A nanobody against a biotin attachment protein

A glutamate on one of the target's strands offered a binder both backbone hydrogen bonds and a charged side chain. It belonged to a biotin attachment protein from Alphaproteobacteria, possibly just one domain of it, and the binder was a nanobody. All structures and outcomes here were computed, with effects on binding judged from predicted complexes and never measured.

Target sequence: MADSVPLVVPDGLWEEDDAEAVVSAWLYEEGDCVTEGRVICELMVEKVSFDIEAPASGILKIVAKKEVSVSRGDLLAQIEA

Starting nanobody: QVQLQESGGGLVQPGGSLRLSCAASGSGASKSIRGWYRQPPGKQREWVATITSGGKTFYADSVKGRFAISRDNAKNTVYLQMNDLKPEDTAVYYCNAMLGGSYSWGQGTQVTVSS

Numbering runs sequentially along each chain, without an antibody scheme. That glutamate, the target's Glu53, met the nanobody's CDR3. CDR1 and CDR2 lay along the target's stretch from Pro6 to Asp11, and the framework reached its Asp3, Glu36 and Pro55. Each design was made from the best so far, called the template, and compared with it. All mutations were in the nanobody.

The first design, with serine in place of Lys31 in CDR1, looked like a step backward in predicted binding. The lysine had rested against the target's Asp11, and without it no reliable complex emerged. Serine is short and uncharged, so it probably gave up both that contact and an attraction to the acidic loop.

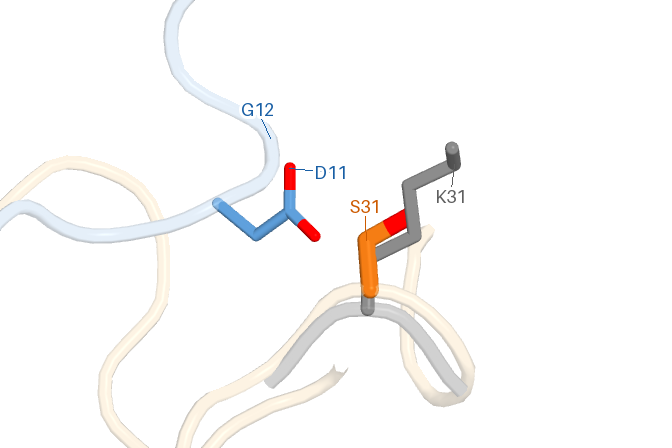
Serine in place of Lys31 near the target's Asp11 and Gly12, with the old side chain gray, the new one orange and target residues blue. Only one of the repeated predictions is pictured each time, with dashes for its possible hydrogen bonds; the description keeps to bonds found in a majority of the models.

With valine in place of Gly100 in CDR3, the modelled complex showed impaired binding. The glycine had only grazed the target's Asp11, Leu13 and Asp51, and the mutant could not be placed with confidence. Valine branches right beside the backbone, which may have suited this loop poorly.

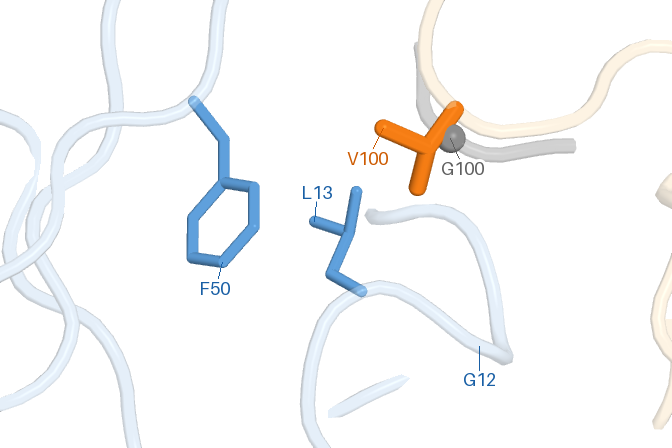
Valine in place of Gly100, with the target's Gly12, Leu13 and Phe50.

Asparagine in place of Thr52 in CDR2, together with isoleucine for Leu99 and alanine for Gly101 in CDR3, reduced predicted engagement. Thr52 had brushed the target's Val8, and Leu99 its Asp11 and Gly12, while Gly101 had formed a backbone-to-backbone hydrogen bond with Glu53. The mutant's position was uncertain, and the loss could not be assigned to any one mutation.

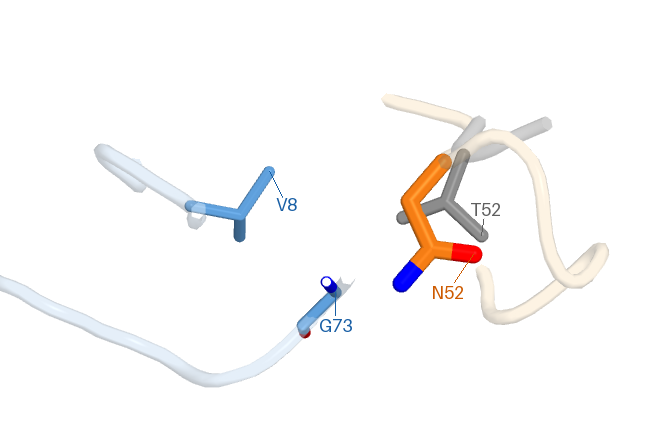
Asparagine in place of Thr52, overlaid on the template's pose, near the target's Val8 and Gly73.

A design with isoleucine in place of Thr50 and glycine for Ser53 in CDR2, plus glutamine for Gly101, was predicted to bind less strongly than the template. Thr50 had sat against the target's Pro6, and Ser53 had hydrogen-bonded to Asp11. No dependable pose was found. Losing the serine hydroxyl and crowding the backbone bond at Gly101 were both plausible causes.

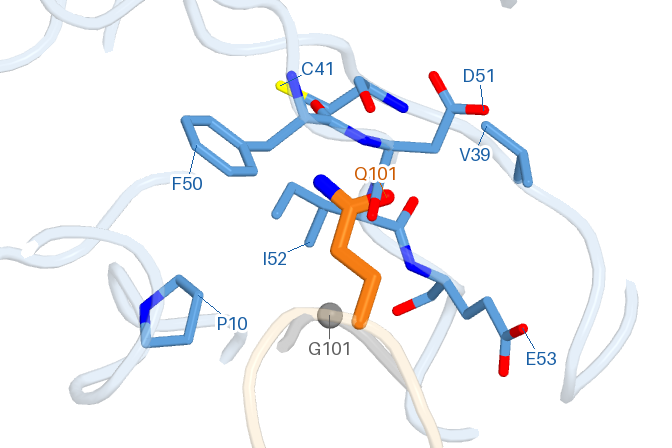
Glutamine in place of Gly101, overlaid on the template's pose, with target residues including Phe50, Asp51, Ile52 and Glu53.

With histidine in place of Tyr103 in CDR3, the target was expected to be held more weakly. The tyrosine had lain across the target's Glu53, Ala54 and Pro55, whereas the mutant found no convincing fit. Aromatic rings sit well against proline, and the smaller, more polar histidine probably covered this patch less well.

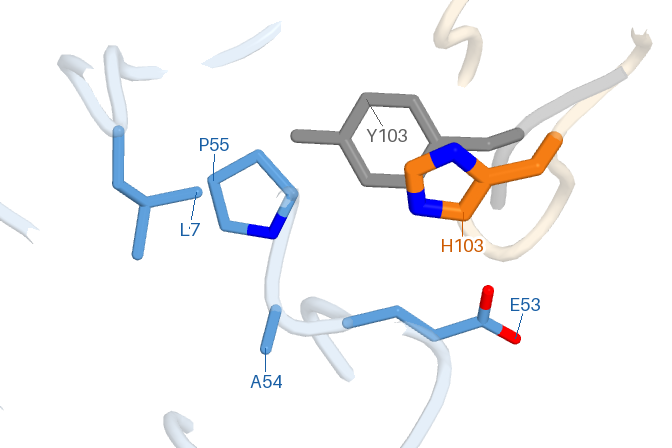
Histidine in place of Tyr103, overlaid on the template's pose, beside the target's Leu7, Glu53, Ala54 and Pro55.

For arginine in place of Gly100, the computed verdict was strongly stabilizing for binding. Where glycine had hardly reached the target, arginine hydrogen-bonded to the backbone of Gly12 and lay against Leu13 and Phe50. The nanobody's framework Trp47 also gained contact with the target's Asp3. Unlike valine, arginine is slender near the backbone and long enough to reach outlying surface, and its charge may have suited the acidic surroundings. This design became the template.

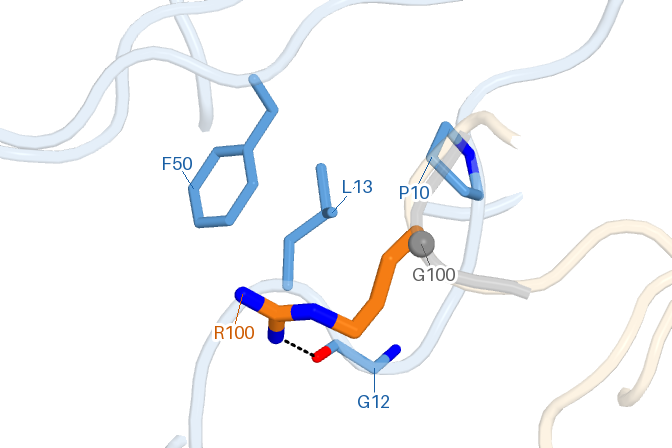
Arginine in place of Gly100, with the target's Pro10, Gly12, Leu13 and Phe50.

The mutant with tryptophan in place of Leu99, aspartate for Gly101 and asparagine for Ser102, all in CDR3, looked like a large step backward in the prediction. Leu99 had skimmed the target's Asp11, and Gly101 and Ser102 had each hydrogen-bonded to Glu53. No trustworthy complex remained. An aspartate near the target's Asp51 and Glu53 might have been repelled, though the other mutations could also have contributed.

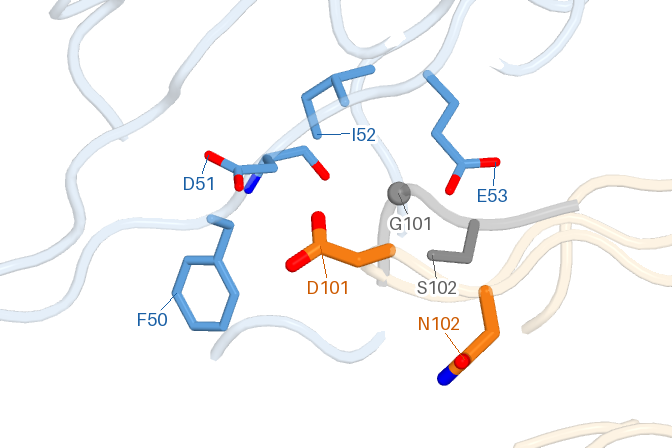
Aspartate in place of Gly101 and asparagine in place of Ser102, overlaid on the template's pose, along the target's Phe50 to Glu53.

Following the introduction of phenylalanine in place of Met98 in CDR3, the complex showed impaired predicted binding. The ring kept methionine's contact with the target's Pro10 and added Leu7, but the nanobody's Arg100 lost touch with Leu13. In this setting, the extra bulk may have shifted the loop at a cost that outweighed the new contact.

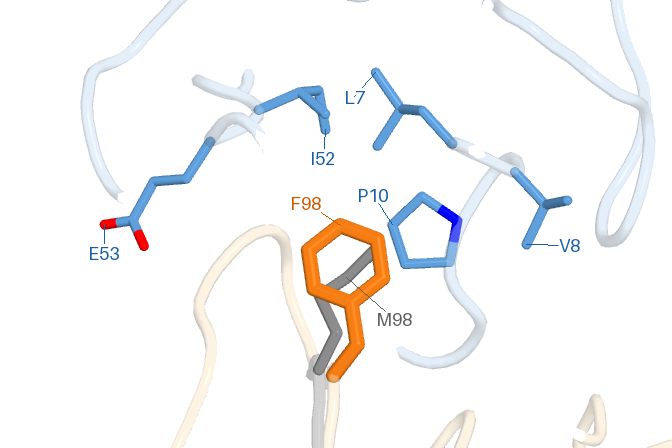
Phenylalanine in place of Met98, with target residues including Leu7, Pro10 and Ile52.

Leucine in place of Ser53, with methionine for both Arg100 and Tyr103, sharply reduced modelled engagement. In the template these residues had hydrogen-bonded to the target's Asp11, Gly12 and Glu53, respectively, with Tyr103 using its backbone. The mutant could not be positioned reliably. Polar groups and an aromatic ring had gone at once, so their separate costs were unknown.

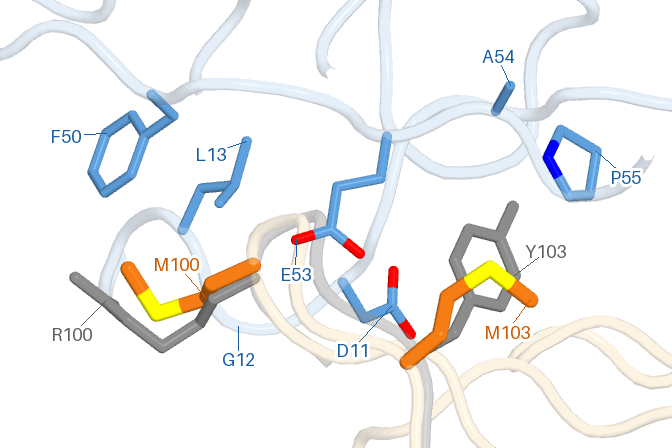
Methionine in place of Tyr103 and Arg100, overlaid on the template's pose, with target residues including Gly12, Leu13, Phe50, Glu53 and Pro55.

A design with valine in place of Ile33 in CDR1, tyrosine for Phe58 in CDR2 and phenylalanine for Met98 was predicted to bind more strongly than the template. Val33 still touched the target's Val8, Tyr58 kept Pro6 but lost Val8, and Phe98 again reached Leu7 as well as Pro10. The nanobody's Leu99 settled against Asp11, while Arg100 gained a backbone-to-backbone hydrogen bond with Asp11 and contact with Gly12. Meanwhile, Arg100 left the target's Leu13, Trp47 left Ser4, and Ser53 no longer pressed against Asp11, though its hydrogen bond survived.

Since Phe98 alone had been unfavorable, the gain appeared to need at least one of its companions. Perhaps the smaller valine made room for the ring, but no design tested that separately. All three mutations were carried into the new template.

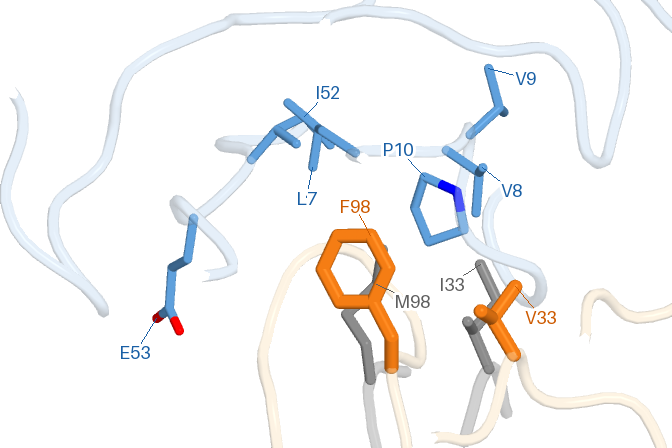
Phenylalanine in place of Met98 and valine in place of Ile33, with target residues including Leu7, Val8 and Pro10.

With serine in place of Ala29 in CDR1, the target was expected to be held about equally tightly. Neither residue made a lasting contact with it, so the added hydroxyl apparently had nothing to engage. The template kept its alanine.

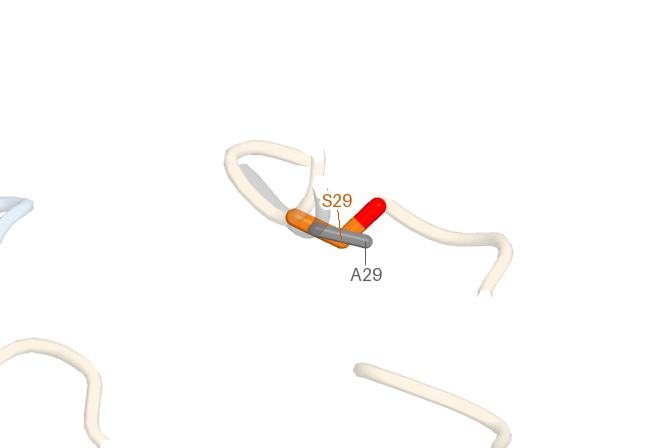
Serine in place of Ala29, with no target residue close enough to be drawn.

Serine in place of Arg100 was computed to be destabilizing for binding. It preserved the hydrogen bonds to the backbone of the target's Asp11 and Gly12, but no longer nestled against Gly12. Those bonds therefore seemed to be only part of arginine's value, with its length or charge probably supplying the rest.

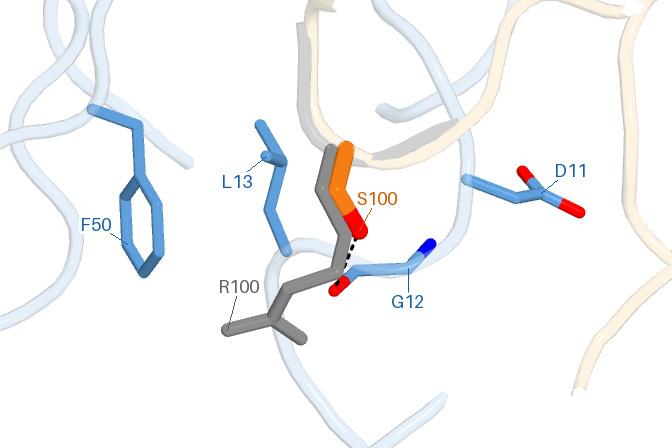
Serine in place of Arg100, with the target's Asp11, Gly12, Leu13 and Phe50.

The mutant with isoleucine in place of Gly28 in CDR1, methionine for Phe98 and glycine for Arg100 looked like a major setback in predicted binding. Position 28 stayed clear of the target, and Met98 kept Pro10 while trading Leu7 for Ile52. Gly100 lost the hydrogen bonds to Asp11 and Gly12, and the nanobody's Leu99 came away from Asp11. Removing arginine was the likeliest cause, given the single mutations at that position, although it was not isolated here.

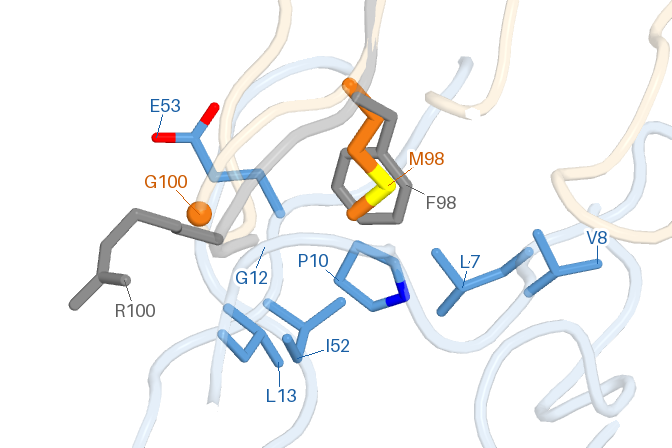
Methionine in place of Phe98 and glycine in place of Arg100, with target residues including Leu7, Pro10, Gly12 and Ile52.

With asparagine in place of Gly101, the modelled complex showed severely impaired binding. Glycine had paired its backbone with that of the target's Glu53, and the mutant had no credible pose. Alanine, glutamine and aspartate here had also appeared only in poorer designs, and this single mutation strengthened the inference that the position needed glycine's small size or its freedom of backbone angle.

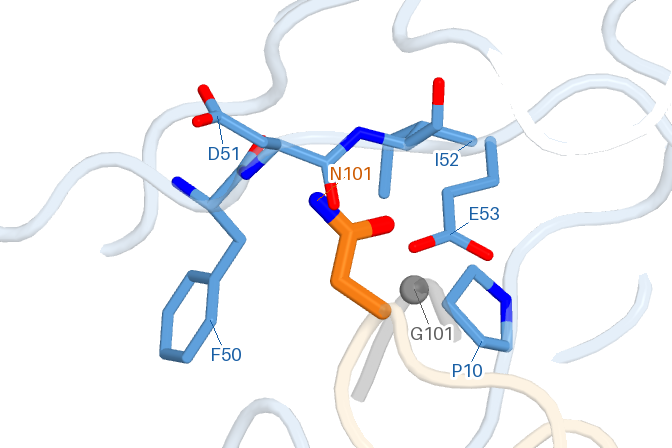
Asparagine in place of Gly101, overlaid on the template's pose, near the target's Pro10 and Phe50 to Glu53.

Arginine in place of Tyr58, tryptophan for Phe98 and asparagine for Arg100 greatly reduced predicted engagement. The original residues had covered the target's Pro6, its Leu7 and Pro10, and its Asp11 and Gly12, respectively. The mutant's placement was unresolved, leaving it open whether the lost ring, the larger ring or the shortened side chain mattered most.

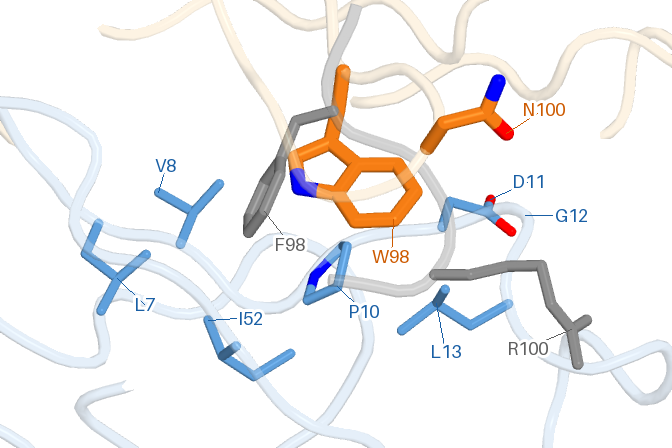
Tryptophan in place of Phe98 and asparagine in place of Arg100, with target residues including Leu7, Pro10, Asp11 and Gly12.

The design with isoleucine in place of Tyr58 was predicted to bind far less strongly than the template. Tyrosine had rested on the target's Pro6, and with isoleucine no well-defined complex formed. Phenylalanine and tyrosine had both served here, which suggested that the proline called for a flat aromatic face and that hydrophobicity alone was insufficient.

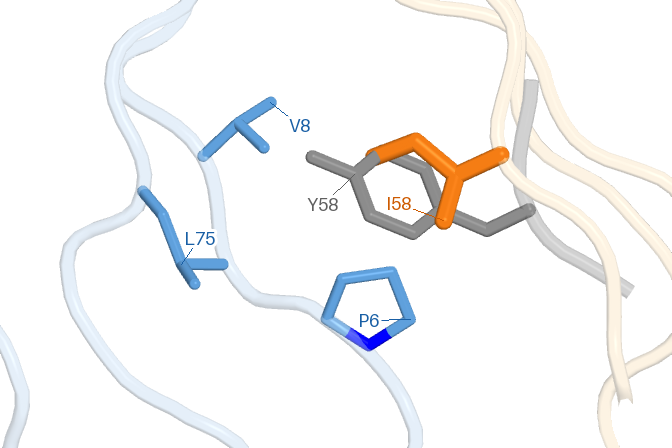
Isoleucine in place of Tyr58, with the target's Pro6, Val8 and Leu75.

The best design overall carried valine in place of Ile33, tyrosine for Phe58, phenylalanine for Met98 and arginine for Gly100. Its predicted binding was far better than that of the starting nanobody, though its modelled interface was only moderately confident.

Final nanobody: QVQLQESGGGLVQPGGSLRLSCAASGSGASKSVRGWYRQPPGKQREWVATITSGGKTYYADSVKGRFAISRDNAKNTVYLQMNDLKPEDTAVYYCNAFLRGSYSWGQGTQVTVSS

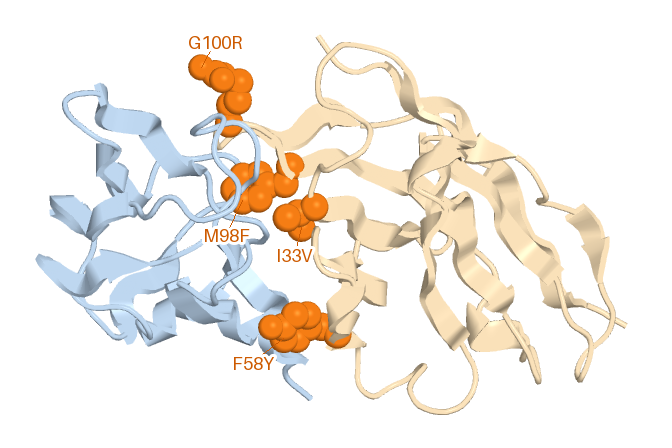
The whole final complex, with the target pale blue, the nanobody pale orange and side chains that differ from the start as orange spheres.

The predictions favored a binder whose CDR3 ran close along the target's Glu53, with glycine at 101, a hydrogen-bonding serine at 102 and tyrosine at 103 extending over Pro55. They favored arginine at 100 for the target's Asp11 and Gly12 loop, and an aromatic ring at 58 for Pro6. Phenylalanine at 98, against Leu7 and Pro10, was favored only in company with Val33 and Tyr58. The nanobody's Ser53 bonded to Asp11, while the untested framework residues Tyr37, Arg45 and Trp47 supplied, respectively, a hydrogen bond to the backbone of Pro55, a salt bridge to Glu36 and cover for the target's N-terminal stretch. The predictions argued against adding a side chain at 101, using a short or β-branched residue at 100, giving up the ring at 58, or exchanging Tyr103 for histidine or Lys31 for serine.